# A nanobody against an FHA domain-containing protein

A glutamate stood out on the strands of this site, a charged hydrogen-bond acceptor among threonines and hydrophobic side chains. It belonged to the target, an FHA domain-containing protein from Gammaproteobacteria.

Target sequence: MENKTYIIGRRGNIELFDKTTSSRHAELVVLNDQMYLTDLDSTNGTYLMDHGKRKRFKEGYINLEQTLSFGEHVCTVRELIARAEISH

Starting nanobody: QVQLQESGGGLVQPGGSLRLSCAASGFTLSDYQMSWVRQAPGEGREWVSVIAPATGNGYYVDSVKGRFTIARDNVKNTLYLLMDSLKSDDTAVYYCAKLEYVGGGEFSYYWGQGTQVTVSS

The two are predicted to dock like this:
């Protein structure tokens, strides 16, 4: 992974098309093997899916095996990073 | 034109402190990811710290966490690295770097010329 900062959202550098996702929903920082995600006071929230439960996620370190939702848009961290490396 | 000029390096003893500055021109610092990267003699470049543009939060590699602080002054358009509890392993040339997305999924880094930090007793 390259050391980058991404805006995740309907108008971010990781573009999500779900209407429940804010235009600038979250900020992802990649620094070497560290990934830190911060919700940018999104309208519908960011969530971590943990053992079948949806937990509100404000900010924290994440790993490739975790599943997140941005509003109602659900994806793994691995899928999110793959989108960043392929799309603009 | 984008320009980055680092300053504030020097010779310090172990346990000492320094503040590095990176004066930026040609762009607004808070619109971009800014980083500090260092290179010790005979080694590749090592990332030290990143400041995220949207939150303004600083992030650090493990070897400097708790000792280094990245900060920006948007009025002076200047990036800082506050280094405390310096160790001999921190000896390196320190570079300021700006990430720019140039379209089409492409990005580039703009680098300053660097400032030397030497930690020696």
């Amino acid at each position: 992974m390259e050391n980058k900062t991404y805006i995740i959202g309907r108008r971010g550098n990781i573009e999500l098309f779900d209407k429940t996702t804010s235009s600038r929903h979250a900020e992802l920082v990649v620094l070497n093997d560290q990934m830190y995600l911060t919700d940018l006071d999104s309208t519908n929230g960011t969530y971590l899916m943990d053992h079948g439960k949806r937990k509100r996620f404000k900010e924290g370190y994440i790993n490739l095996e975790q599943t997140l939702s941005f509003g109602e848009h659900v994806c793994t961290v691995r899928e999110l990073i793959a989108r960043a490396e392929i799309s603009h | 034109q984008v320009q980055l000029q680092e300053s504030g390096g020097g010779l310090v003893q172990p346990g000492g402190s320094l503040r590095l500055s990176c004066a930026a021109s040609g762009f607004t610092l808070s619109d971009y990811q800014m980083s500090w990267v260092r290179q010790a003699p005979g080694e590749g470049r090592e990332w030290v710290s990143v400041i995220a543009p949207a939150t303004g939060n600083g992030y650090y590699v493990d070897s400097v966490k708790g000792r280094f602080t990245i900060a920006r002054d948007n009025v002076k358009n200047t990036l800082y690295l506050l280094m405390d509890s310096l160790k001999s392993d921190d000896t390196a040339v320190y570079y300021c770097a700006k990430l720019e997305y140039v379209g089409g999924g492409e990005f580039s880094y703009y680098w300053g010329q660097g400032t030397q930090v030497t930690v020696s007793s």

All structures and outcomes here were computed, and remain plausible predictions unverified by measurement. Numbering is sequential along each chain and follows no antibody scheme. Every mutation was made in the binder, on the running best.

## 1. p.Tyr59Ile

In CDR2, Tyr59 lay against target Val29 and Tyr36. Checked in silico, p.Tyr59Ile looked like a downgrade from the starting design. The variant could not be placed reliably; a flat aromatic ring may suit this patch better than a branched chain.

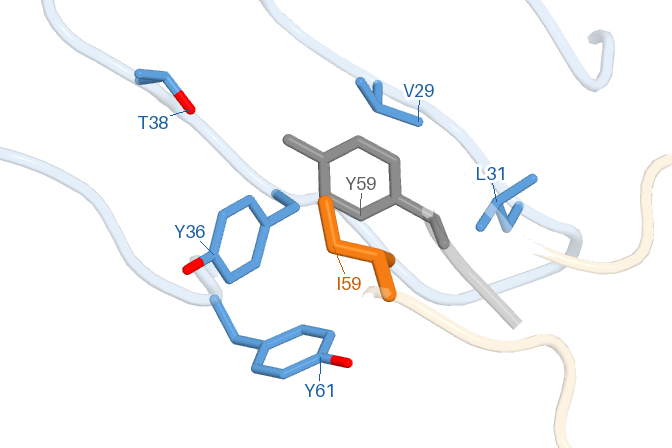
The p.Tyr59Ile site, with the old side chain gray, the new one orange, and target residues including Val29 and Tyr36 blue. In every panel, a dashed line is a polar contact in that particular model; the text follows the consensus of the predictions, so the two can differ.

## 2. p.Pro53Thr

Pro53 of CDR2 rested on target Thr5. For this binder, p.Pro53Thr was predicted to hinder binding. No dependable complex emerged, perhaps because proline's constrained backbone had helped shape the loop.

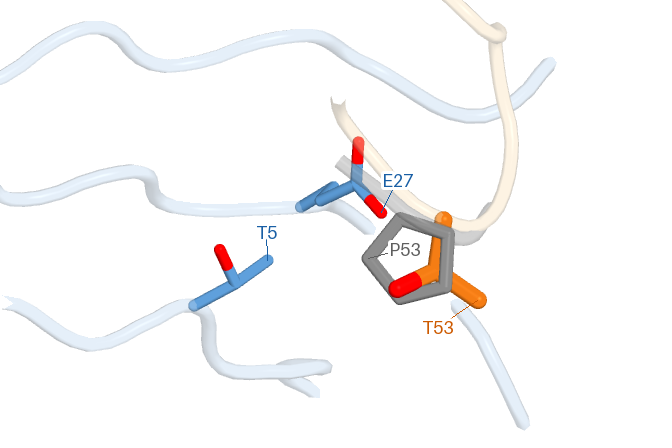
The p.Pro53Thr variant overlaid on the earlier pose, beside target Thr5 and Glu27.

## 3. p.Ala54His

Ala54 of CDR2 touched target Leu40 and the glutamate, Glu27, to which its backbone hydrogen-bonded. Introducing p.Ala54His decreased the predicted affinity. The binding geometry became uncertain, and an imidazole may be too bulky where the backbone approaches so closely.

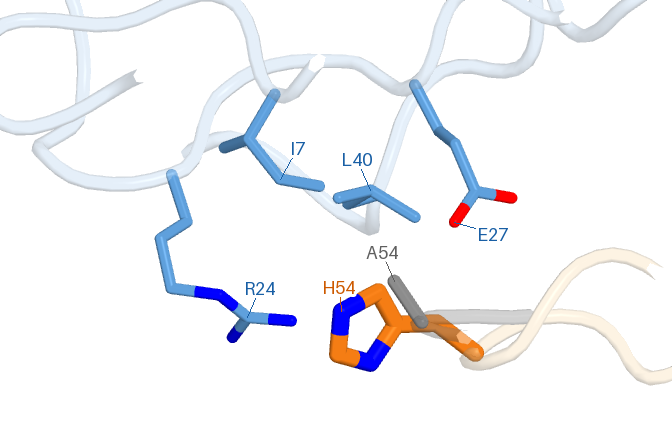
The p.Ala54His site with target Ile7, Arg24, Glu27 and Leu40.

## 4. p.Ala52Ile + p.Ala54Lys + p.Gly104Lys

Binder Ala52 and Ala54 both met target Glu27, while the backbone of CDR3 Gly104 hydrogen-bonded to target His88. When these mutations were tried, modelled binding dropped. No trustworthy arrangement remained. Crowding may have outweighed any attraction between lysine and glutamate, although the individual effects were inseparable.

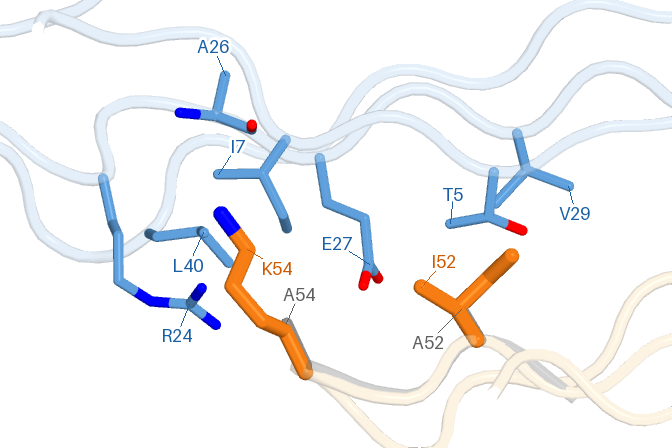
Mutations p.Ala52Ile + p.Ala54Lys overlaid on the earlier pose, near target Glu27, Val29 and Leu40.

## 5. p.Ala52Tyr + p.Tyr59Ile + p.Phe107His

In CDR2, Ala52 touched target Glu27, and Tyr59 target Val29 and Tyr36; CDR3 Phe107 lay against target Glu2 and Lys4. In silico, the combination looked like a downgrade. Its contacts were unresolved, but p.Tyr59Ile had already fared worse alone and may have contributed.

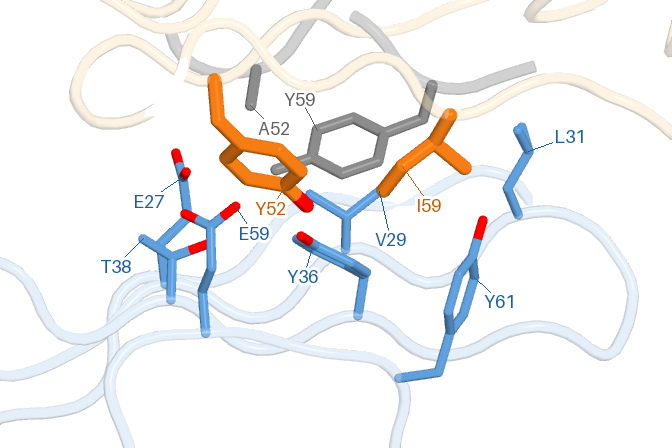
Mutations p.Ala52Tyr + p.Tyr59Ile near target Glu27, Val29 and Tyr36.

## 6. p.Tyr101Asn + p.Val102Tyr + p.Gly104Arg

In CDR3, Tyr101 touched target Lys4 and hydrogen-bonded to the target's Thr5 backbone, Val102 had no lasting contact, and Gly104 bonded to target His88. Together the mutations were predicted to help binding, and this variant became the running best.

Binder Asn101 now met target Asn13, Arg104 lay along target Ser87 and His88, and Tyr102 found no steady partner. Binder Gly105 gained a main-chain hydrogen bond with target Ala84, while binder Ala54 lost its packing against target Glu27. Closer engagement of the target's C-terminal end may explain the gain, which belonged to the set as a whole.

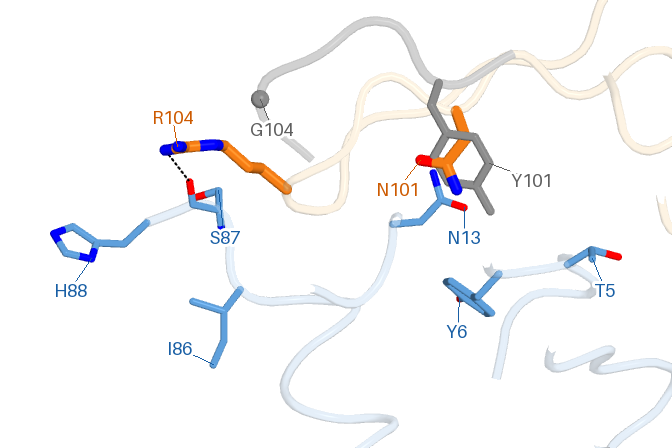
Mutations p.Tyr101Asn + p.Gly104Arg, with the old binder overlaid on the new pose, near target Asn13, Ser87 and His88.

## 7. p.Gln33Ser

Gln33 of CDR1 pressed against target Lys4 and Thr5, hydrogen-bonding to the latter's backbone and side chain. Introducing p.Gln33Ser greatly decreased the computed affinity. No credible complex was obtained; serine is polar but probably too short to make the same bonds.

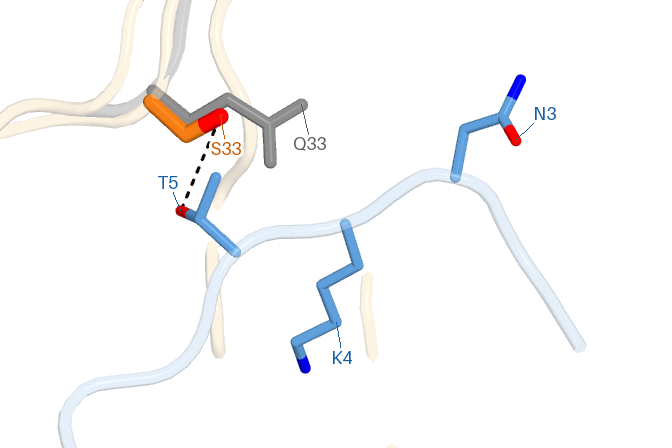
The p.Gln33Ser site with target Asn3, Lys4 and Thr5.

## 8. p.Asn101Pro

Binder Asn101 touched target Asn13. With p.Asn101Pro, modelled binding dropped. Proline made no lasting contact, and CDR3 released target Ser87 and Ala84, although binder Lys65 gained a hydrogen bond to target Gln34. Proline's restricted backbone may have redirected the loop.

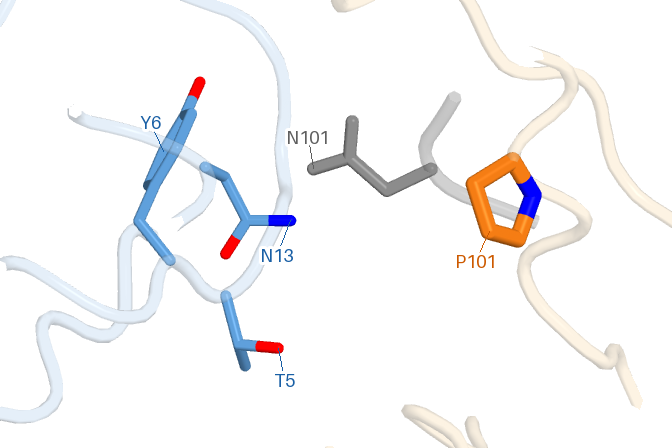
The p.Asn101Pro site with target Thr5, Tyr6 and Asn13.

## 9. p.Leu99His + p.Asn101Pro + p.Arg104Tyr

These CDR3 residues touched, respectively, target Lys4, Asn13, and the Ser87–His88 pair. Checked computationally, their replacement looked like a step down. His99 kept its partner, Pro101 only grazed target His88, and Tyr104 had no steady contact. The bond from binder Lys65 to target Gln34 appeared again, but Gly105 released target Ala84 and Phe107 left target Glu2 and Lys4, suggesting a displaced CDR3.

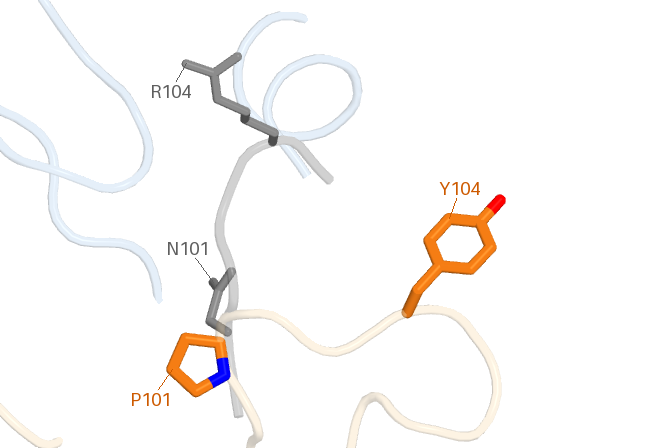
Mutations p.Asn101Pro + p.Arg104Tyr, with the old binder overlaid on the new pose and no target residue near enough to draw.

## 10. p.Gln33Pro + p.Phe107Tyr + p.Tyr109Asp

Binder Gln33 bonded to target Thr5, Phe107 touched target Glu2 and Lys4, and Tyr109 bonded to the target's Asn3 backbone. This set was predicted to hinder binding severely. The variant had no clear placement. Proline cannot supply glutamine's hydrogen bonds, one of several possible causes.

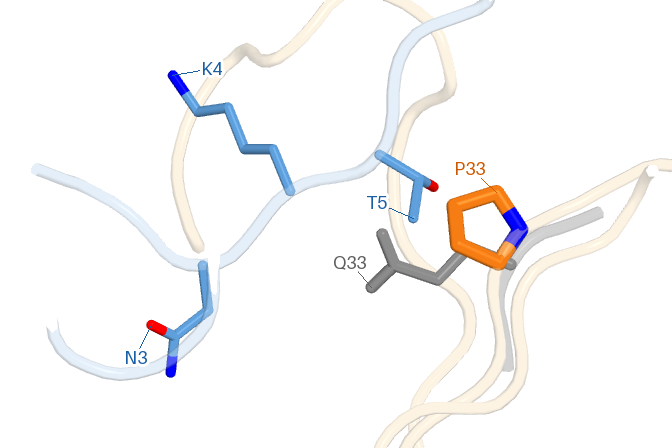
The p.Gln33Pro site with target Asn3, Lys4 and Thr5.

## 11. p.Ala54Thr

Binder Ala54 still touched target Leu40 and bonded through its backbone to target Glu27. Introducing p.Ala54Thr sharply decreased the expected affinity. The interface could not be defined, but even a modest β-branched side chain seemed too large here.

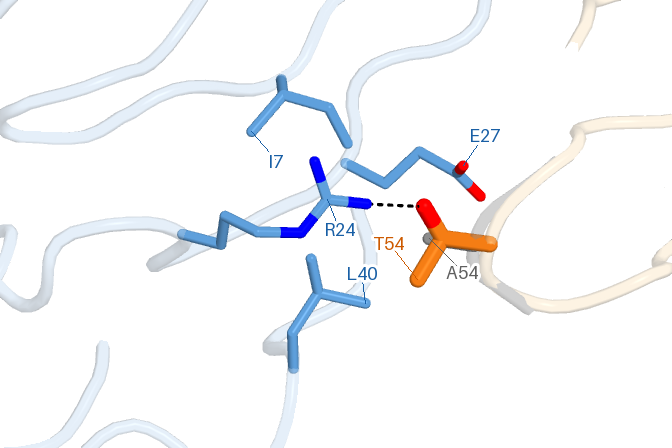
The p.Ala54Thr site with target Ile7, Arg24, Glu27 and Leu40.

## 12. p.Ala52Leu

Binder Ala52 sat against target Glu27. When p.Ala52Leu was tried, modelled binding fell steeply. No reliable geometry resulted; leucine's bulk plausibly pushed CDR2 away from the carboxylate.

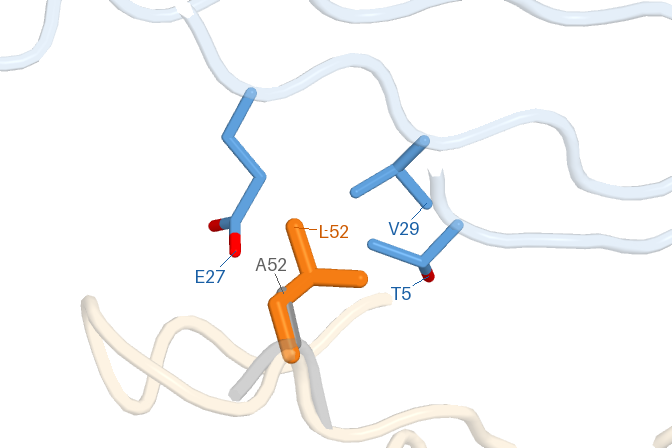
The p.Ala52Leu variant overlaid on the earlier pose, beside target Thr5, Glu27 and Val29.

## 13. p.Gln33Met + p.Arg104Gly + p.Phe107Ser

Binder Gln33 held target Lys4 and Thr5, Arg104 met target Ser87 and His88, and Phe107 met target Glu2 and Lys4. In silico, the variant looked like a major downgrade. Its contacts were indeterminate. Loss of the glutamine amide was a reasonable suspect, though not isolated here.

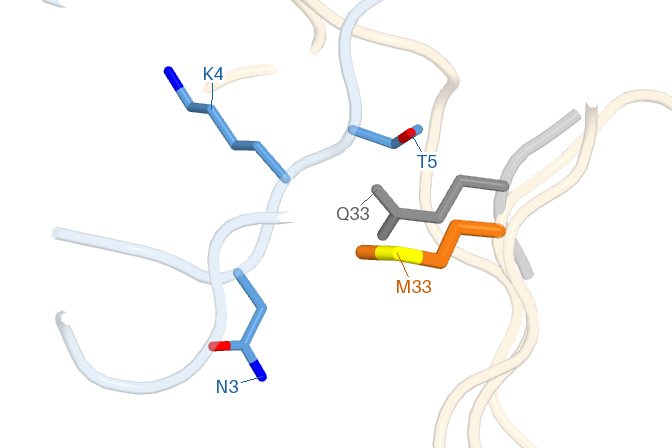
The p.Gln33Met site with target Asn3, Lys4 and Thr5.

## 14. p.Tyr59Ile + p.Leu99Trp + p.Arg104Leu

Binder Tyr59 covered target Val29 and Tyr36, Leu99 touched target Lys4, and Arg104 reached target Ser87 and His88. The combination was predicted to hinder binding greatly. No convincing complex formed, and tryptophan's bulk may have compounded the cost of p.Tyr59Ile.

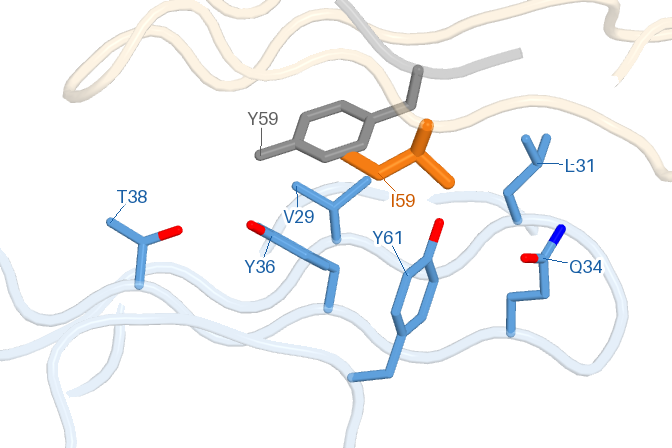
The p.Tyr59Ile site with target Val29, Leu31 and Tyr36.

## 15. p.Phe107Ser

Phe107 of CDR3 lay against target Glu2 and Lys4. Introducing p.Phe107Ser greatly increased the predicted affinity, and the mutation was carried forward.

Serine itself made no steady contact. Instead, binder Tyr102 settled against target Lys4 and Thr5 and hydrogen-bonded to the Thr5 backbone, while CDR3 gave up target Ser87 and Ala84. Removing the phenyl ring probably let the loop rearrange and seat the tyrosine. A side chain can thus touch the target and still obstruct a better arrangement.

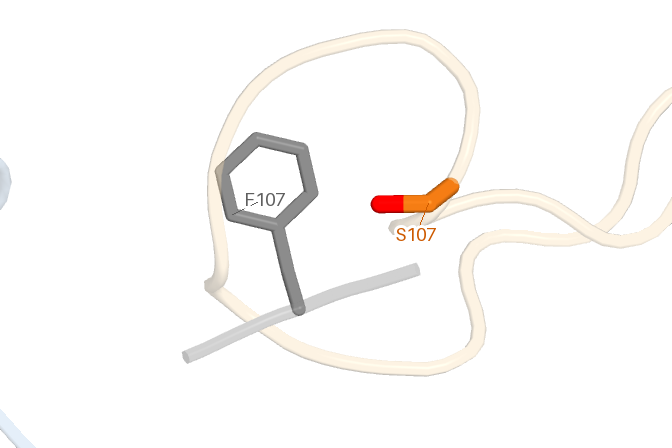
The p.Phe107Ser site, with the old binder overlaid on the new pose and no target residue near enough to draw.

## 16. p.Thr55Tyr

Thr55 of CDR2 hydrogen-bonded to target Glu27 through backbone and hydroxyl, and touched target Thr38. With p.Thr55Tyr, modelled binding dropped sharply. The binder's position became uncertain; tyrosine's hydroxyl probably lies too far from the backbone to grip the same carboxylate.

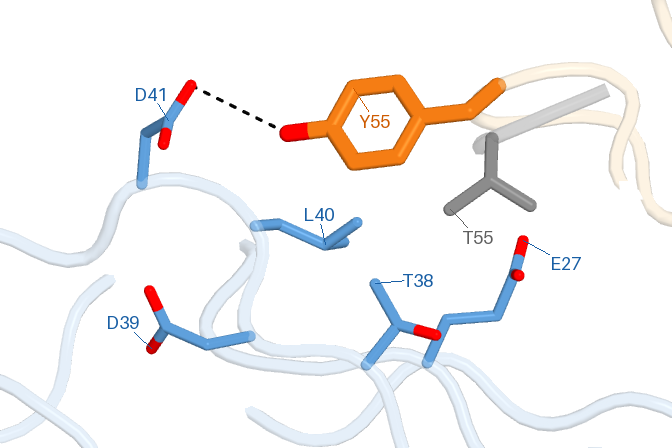
The p.Thr55Tyr site with target Glu27, Thr38 and Leu40.

## 17. p.Gln33Met + p.Tyr59Ile + p.Gly105Tyr

Binder Gln33 bonded to target Thr5, Tyr59 covered target Val29 and Tyr36, and the backbone of CDR3 Gly105 now bonded to target Glu2. Checked in silico, the set looked like a large downgrade.

Met33 kept the packing without the hydrogen bonds, Ile59 added target Leu31, and Tyr105 had no steady partner. Elsewhere the binder gained contacts with target Leu31, Gln34 and Thr38, but its Ala52 and Ala54 lost packing, and its Tyr102 lost the bond to target Thr5. The gains apparently could not replace the lost anchors.

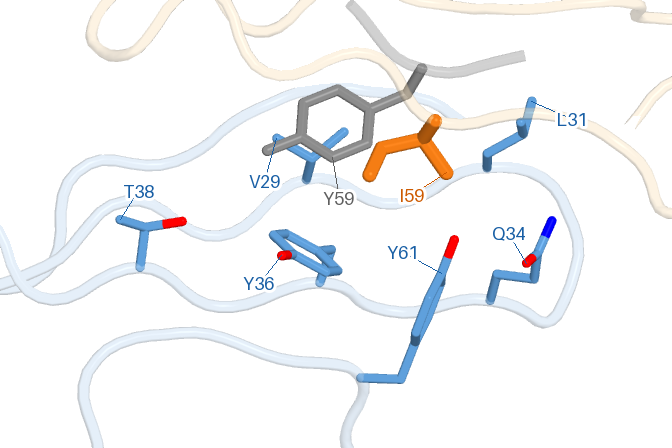
The p.Tyr59Ile site with target Val29, Leu31, Gln34 and Tyr36.

## 18. p.Arg104Leu

In the running best, CDR3 Arg104 lay against target Glu2. For this binder, p.Arg104Leu was predicted to help binding, and it was kept. Leucine retained that contact, while binder Val50 gained target Leu31 and binder Val61 gained target Asn32. The positive charge seemed dispensable, though the local contacts did not explain the improvement.

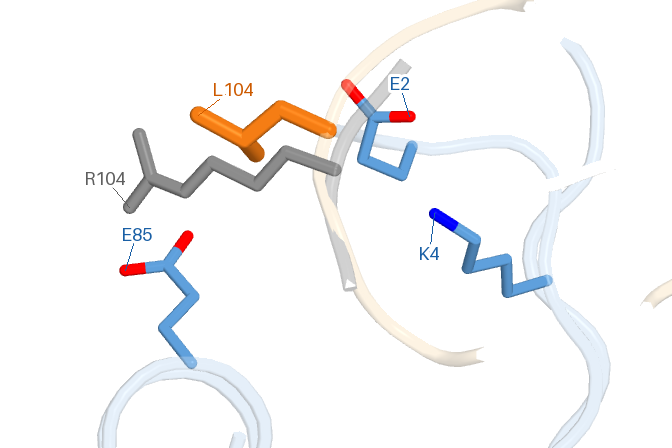
The p.Arg104Leu site with target Glu2, Lys4 and Glu85.

## What the predictions favored

The best design overall carried p.Tyr101Asn + p.Val102Tyr + p.Gly104Leu + p.Phe107Ser. It had a confidently modelled interface and was predicted to bind far better than the start.

Final sequence: QVQLQESGGGLVQPGGSLRLSCAASGFTLSDYQMSWVRQAPGEGREWVSVIAPATGNGYYVDSVKGRFTIARDNVKNTLYLLMDSLKSDDTAVYYCAKLENYGLGESSYYWGQGTQVTVSS

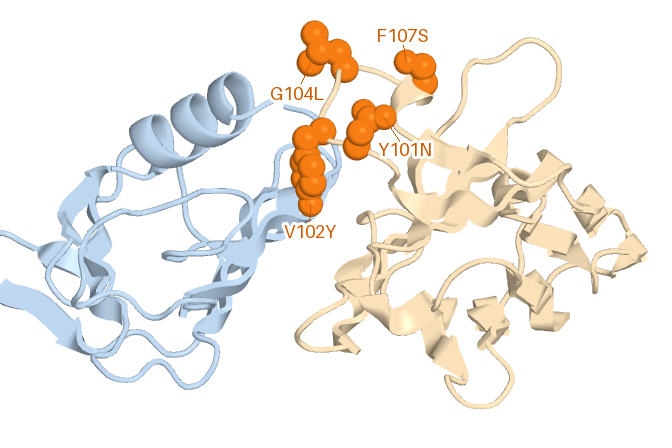
The whole final complex, with the target pale blue, the binder pale orange, and side chains differing from the start as orange spheres.

Around target Glu27, the predictions favored a compact CDR2: alanines at 52 and 54, proline at 53, and a threonine at 55 whose hydroxyl joined the backbone in holding the carboxylate. Nearby, binder Tyr59 was preferred to isoleucine over target Val29 and Tyr36.

Along the target's N-terminal segment, they favored side chains that combine packing with hydrogen bonds to the backbone. Binder Gln33 bonded to target Asn3 and Thr5, and binder Tyr109 to target Asn3; both joined binder Leu99 against target Lys4. Binder Tyr102 bonded to target Thr5 and Asn13 while also touching target Lys4, Tyr6 and His88. In that setting, CDR3 did best with a small serine at 107 and an aliphatic leucine at 104.

The changes to avoid in the binder, by these predictions, were added bulk at 52, 54 or 55, loss of the rings at 53 or 59, loss of the amide at 33, and proline at 101.